The starting design was a helical minibinder of 94 residues, modelled against a stress-response A/B barrel domain-containing protein from Selenastraceae. It laid its first helix along a helical stretch of the target and reached the edge of a neighbouring strand. Structures and outcomes here were all computed, and none was checked by experiment.

Target: MAAHVQHVVVIKFQEHTSDDQIAAFFADALEMTKHIPGITKFVHGPNCSPEGLTGDFTHAFIMSFESAAARDGYLPHDKHEEFKAKWLPSVEKIFVIDI

Starting design: SRARIRLLVRIMEVLVSNEYLSDYFAQKLGYETNSELFESLKNMSDKDLYKTGVTLYEKLKEAYEKADPSKKRSLERLMENLEKALEEVKKANQ

The binder's Arg2 and Arg6 formed salt bridges with target Asp78, its Arg10 with Glu81, and its Glu13 with Lys84. Binder Val9 lay against target Lys84 and Ala85, and Met12 against Leu88. Binder Val16 nestled among target Leu88, Val91, Glu92, Lys93 and Ile94, making a backbone hydrogen bond with Ile94. From the binder's third helix, Phe38 rested on target Pro89.

The first candidate carried R10Q, V16M and S17R, and computed binding went down sharply. Binder Gln10 lost the salt bridge to target Glu81. Met16 still touched target Leu88, Val91 and Ile94 but gave up the backbone hydrogen bond, while Arg17 found no lasting partner. The loss of either polar anchor could have been responsible.

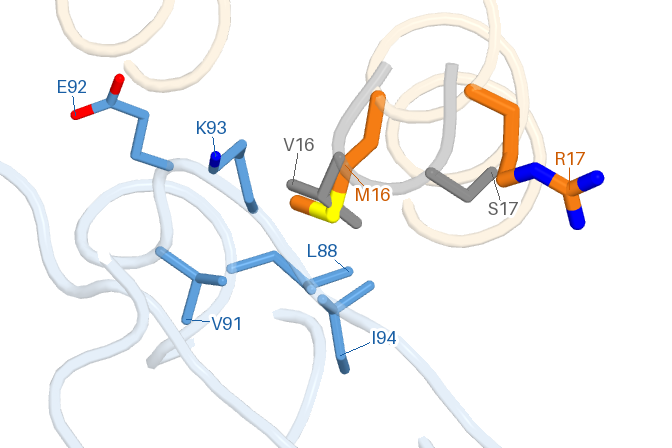
V16M and S17R near target Leu88, Val91 and Ile94, with old side chains gray, new ones orange and target residues blue. Throughout, dashed lines are the polar contacts of just the one model drawn; the text follows the consensus of the predictions, so the two can differ.

R2Y, R6Q and V16A together gave a poorer predicted binder. Neither Tyr2 nor Gln6 could supply a positive charge to target Asp78. Binder Ala16 kept the backbone bond to target Ile94, but its lone methyl group packed on that residue only, leaving the rest of the patch uncovered.

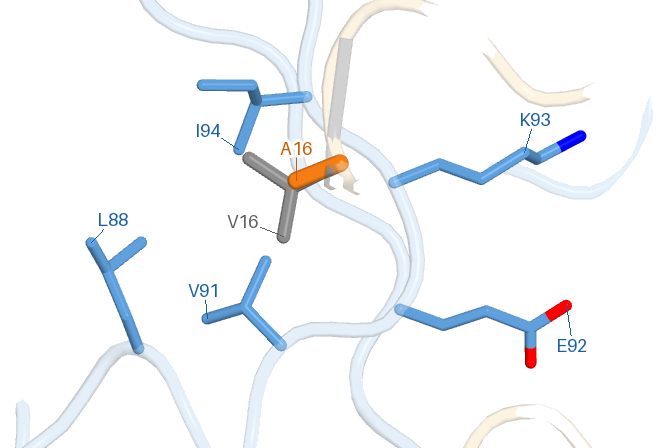
V16A beside target Leu88, Val91 and Ile94.

The pair V9Q and N34M was strongly disfavored by the calculation. Binder Gln9 hydrogen-bonded to target Glu81 but stopped packing on Lys84, and Met34 settled against target Gln14 and Glu92. Meanwhile binder Arg6 switched from target Asp78 to Glu81, so the new contacts seem to have come at the cost of the helix's original seating.

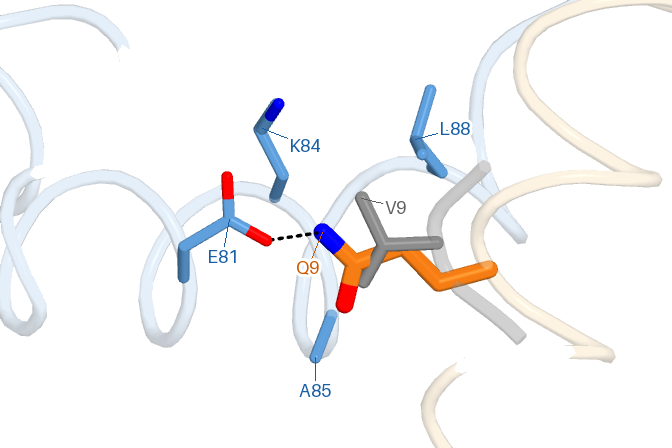
V9Q with target Glu81, Lys84 and Ala85.

With V9P and E13A, computed binding fell steeply. The complex could not be modelled reliably, so there were no new contacts to read. Proline lacks the amide hydrogen a helix needs, and alanine cannot pair with target Lys84, which made both swaps plausible causes.

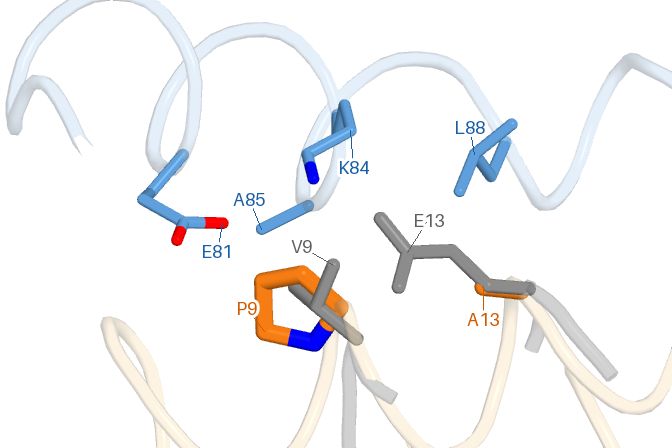
V9P and E13A near target Lys84, Ala85 and Leu88.

Next came R2W, E13R and L15F, a much poorer predicted binder. Binder Trp2 traded a salt bridge for packing on target Asp78 and Glu82, and Phe15, like the leucine before it, only grazed Glu92. The likeliest problem was binder Arg13, which turned an attraction to target Lys84 into a meeting of positive charges.

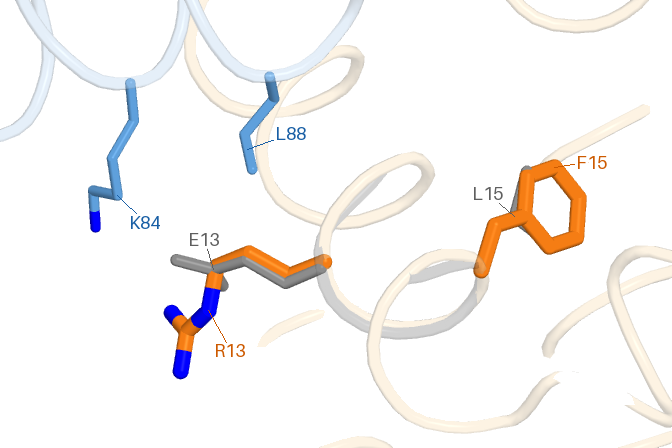
E13R and L15F, with target Lys84 and Leu88.

V9Y with N34Q also sent computed binding far down. Binder Tyr9 spread across target Glu81, Lys84, Ala85 and Leu88, hydrogen-bonding to Glu81, and Gln34 bonded to Gln14 and the backbone of Glu92. Yet binder Arg6 again lost target Asp78. A large side chain at position 9 may have shifted the helix, and the added contacts did not compensate.

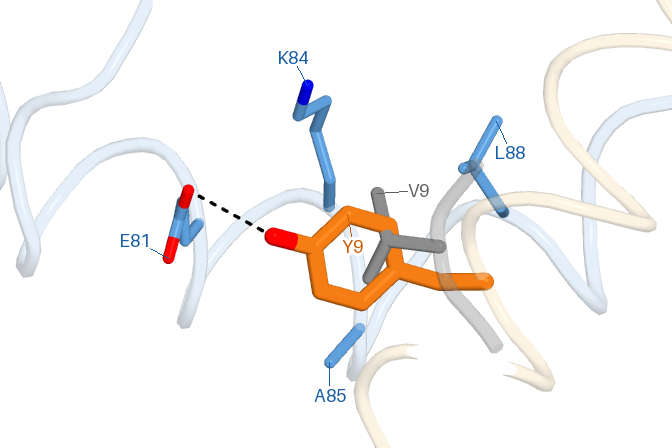
V9Y against target Glu81, Lys84, Ala85 and Leu88.

The calculation disfavored R10D combined with E13Q. Binder Asp10 put a negative charge beside target Glu81, where arginine had paired with it, and Gln13 reduced the salt bridge with target Lys84 to a neutral hydrogen bond. Both swaps eroded the charge match along the helix.

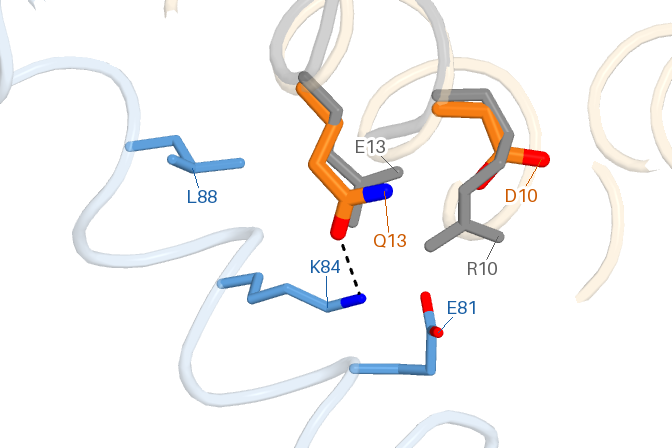
E13Q and R10D facing target Lys84 and Glu81.

Swapping in M12G and F38N made a poorer predicted binder. Gly12 had no side chain to cover target Leu88, and glycine also tends to loosen a helix. Binder Asn38 stayed on target Pro89 and bonded to the backbone of Leu88, but this hydrophobic patch was probably less well buried.

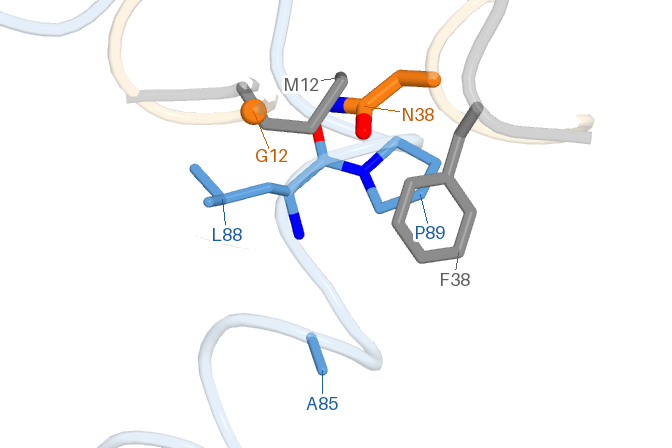
F38N and M12G around target Leu88 and Pro89.

With M12Q and L60I, computed binding went up. Binder Gln12 kept the packing on target Leu88, extended it to Pro89 and added a hydrogen bond to the backbone of Ala85. Glutamine plausibly suited this spot because its stem can lie on nonpolar groups while its amide reaches a carbonyl near the end of the target helix. Binder Ile60 had no persistent target contact, though an effect through the fold could not be excluded.

This became the working design. In its model, binder Ile5 packed on target Glu81, and Arg6 reached both Glu81 and the backbone of Pro76. Binder Asn18 touched target Lys93, Ser22 bonded to Glu92, Ser35 bonded to His16, and Phe38 covered Leu88 as well as Pro89.

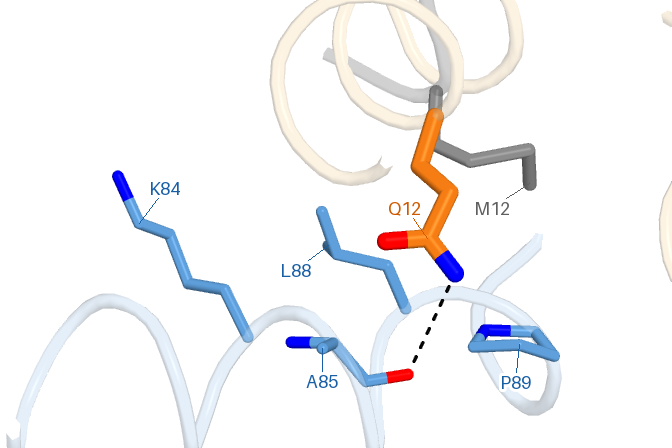
M12Q beside target Ala85, Leu88 and Pro89.

Q12L, E19G and Y20F, made on that background, lowered computed binding. Binder Leu12 still packed on target Leu88 and Pro89 but could not hydrogen-bond to Ala85. Neither loop position held on to the target before or after. Still, binder Asn18 gained a backbone bond to target Ile94 while Ser22 and Ser35 lost their hydrogen bonds, suggesting a rearranged loop.

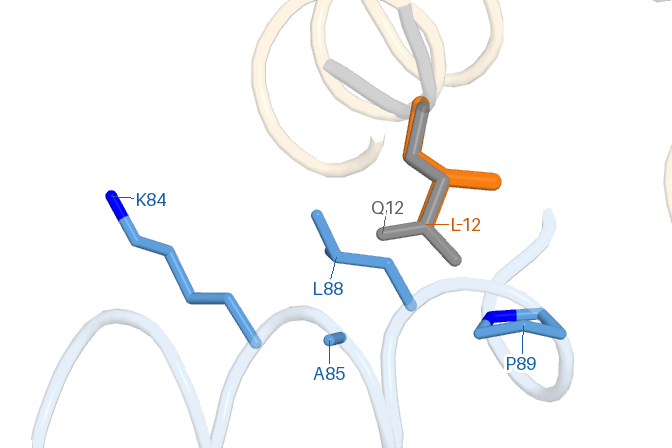
Q12L near target Ala85, Leu88 and Pro89.

The candidate with R2K, S22E and F38D was heavily disfavored by the calculation. Binder Lys2 preserved the contacts with target Asp78, so the trouble probably lay elsewhere. Glu22 lost the serine's hold on target Glu92, as might be expected between acids, and Asp38 withdrew from Leu88 while bringing a charge against the nonpolar ring of Pro89.

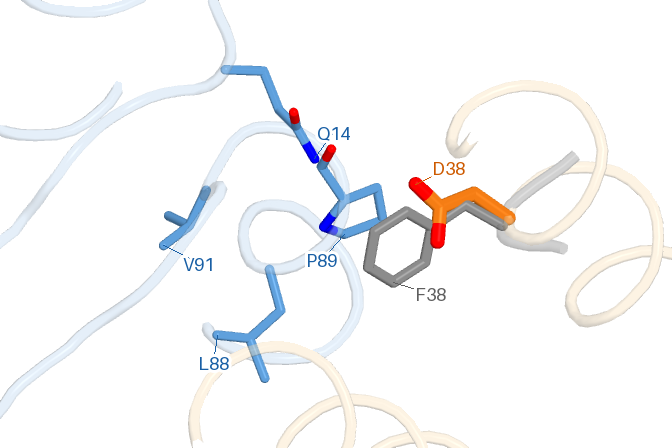
F38D with target Leu88 and Pro89.

R2L, V9P and L15K produced a far poorer predicted binder. Once more, no trustworthy placement on the target emerged. The swap shared with the earlier such case was V9P, which pointed to proline disrupting the binder's main contact helix, although it was never tried alone.

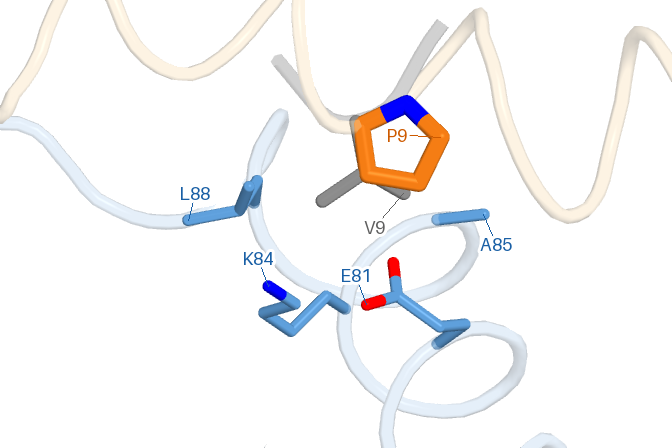
V9P near target Lys84 and Ala85.

Computed binding went down with R2Y, N18L and F38L. Binder Tyr2 replaced the salt bridge to target Asp78 with a hydrogen bond to Glu82, Leu18 left Lys93, and Leu38 reached Pro89 but no longer Leu88. Binder Arg6 also lost its links to target Pro76 and Glu81, so the losses were spread along the interface.

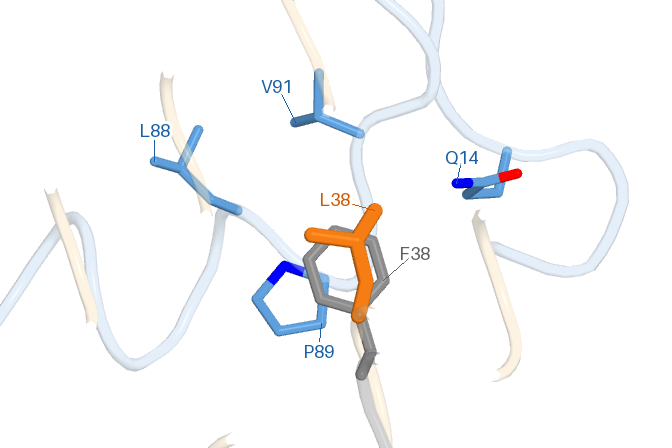
F38L beside target Leu88 and Pro89.

For E13A, V16I and N18D, the drop in computed binding was large. Binder Ile16 kept the valine's contacts and added target Leu88, and Asp18 formed a salt bridge with Lys93. Against these gains, Ala13 gave up the bridge to target Lys84, binder Ser22 lost its bond to Glu92, and Phe38 slipped off Leu88. A charge pair in the loop was apparently no substitute.

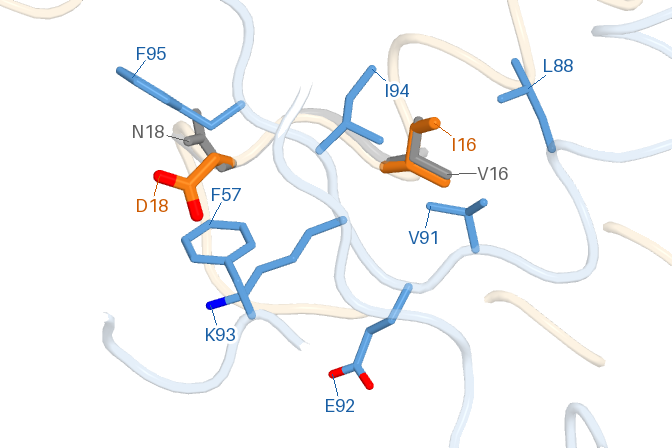
V16I and N18D along target Leu88, Val91, Lys93 and Ile94.

R2M, N18A and L21P were favored by the calculation. Binder Met2 packed on target Asp78 and Glu81, showing that a salt bridge from this position was dispensable, and the gain also survived Arg6 losing its bonds to Pro76 and Glu81. Ala18 exchanged packing on target Lys93 for a backbone hydrogen bond with Ile94, adding to the one from binder Val16. Pro21 stayed clear of the target but may have stiffened the loop in a suitable shape.

No swap could be credited alone, and all three passed into the working design, where binder Gln12 now bonded to the backbone of target Lys84.

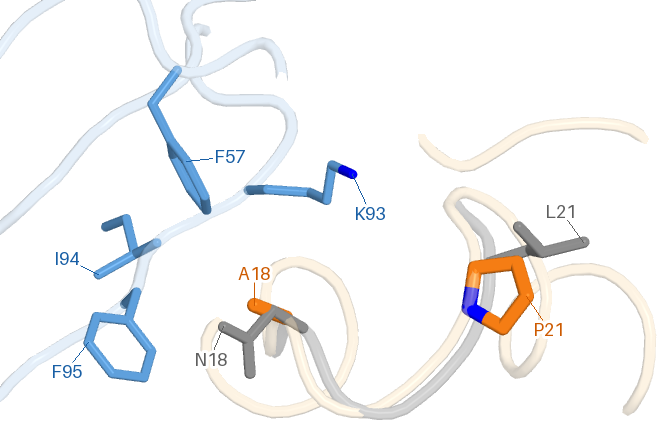
N18A and L21P near target Lys93, Ile94 and Phe95.

V9L with S22T was a poorer predicted binder. Thr22 reproduced the serine's contacts with target Glu92, whereas Leu9 left Ala85 for Glu81 while staying on Lys84. Binder Met2 and Ile5 moved from target Glu81 to Glu82, hinting that even a modest enlargement at position 9 nudged the helix.

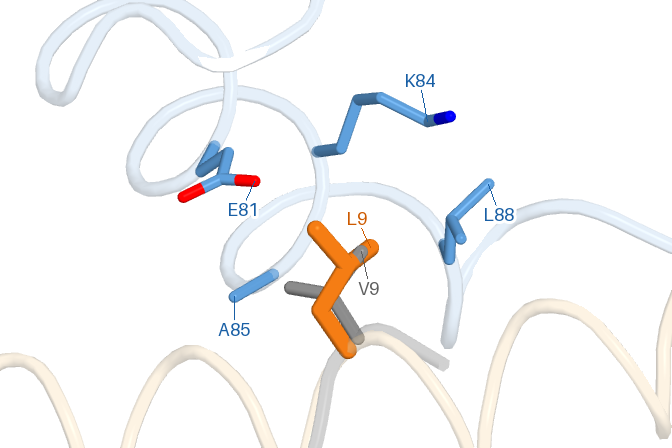
V9L against target Glu81, Lys84 and Ala85.

R6H, E13Q and L15Y took computed binding sharply down. Binder His6 still packed on target Glu81 but lost Asp78, Gln13 merely brushed Lys84, and Tyr15 stayed at the margin by Glu92. Binder Gln12 also lost its bond to the target backbone. Removing salt bridges at separate points along the helix probably loosened its hold.

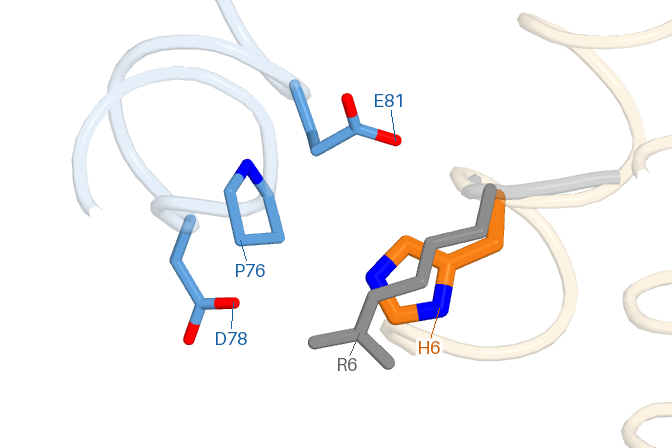
R6H with target Pro76, Asp78 and Glu81.

The swaps R10K and Q12H were disfavored by the calculation. Binder Lys10 remained near the like charge of target Lys84 without pairing with Glu81, perhaps for want of arginine's reach. His12 packed on target Leu88 and Pro89 but, like leucine earlier, missed the backbone hydrogen bond.

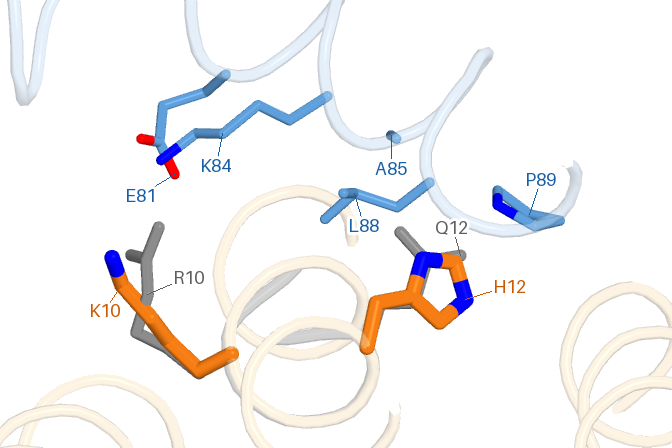
Q12H and R10K near target Glu81, Lys84, Leu88 and Pro89.

The best design overall therefore carried R2M, M12Q, N18A, L21P and L60I. It was a far better predicted binder than the start, with a confidently modelled interface.

Final design: SMARIRLLVRIQEVLVSAEYPSDYFAQKLGYETNSELFESLKNMSDKDLYKTGVTLYEKIKEAYEKADPSKKRSLERLMENLEKALEEVKKANQ

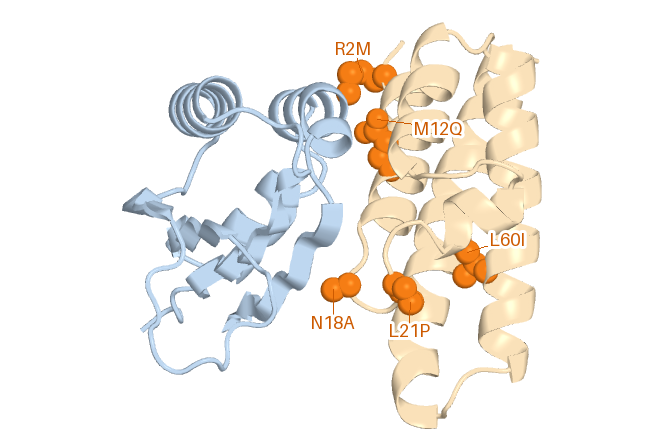
The whole final complex, with the target pale blue, the binder pale orange and the side chains that differ from the start as orange spheres.

Because swaps always came in groups, the preferences at single positions remain inferences. The predictions favored a binder helix whose charges matched the target's: Arg6 for target Asp78, Arg10 for Glu81 and Glu13 for Lys84, with methionine acceptable at position 2. They favored a compact valine at binder position 9 over target Lys84 and Ala85, and a glutamine at 12 that could both pack and bond to the target backbone. Binder Phe38 covered target Leu88 and Pro89. At the strand edge, the favored arrangement had binder Val16 and Ala18 bonding through their backbones to target Ile94, and the small hydroxyl side chain of Ser22 meeting Glu92.

In a binder for this site, the predictions argue against proline or larger side chains at 9, neutralized or reversed charges at 6, 10 and 13, lysine at 10, an acid at 22, and smaller or charged residues at 38. New contacts rarely paid off in the calculation when they came with the loss of these anchors.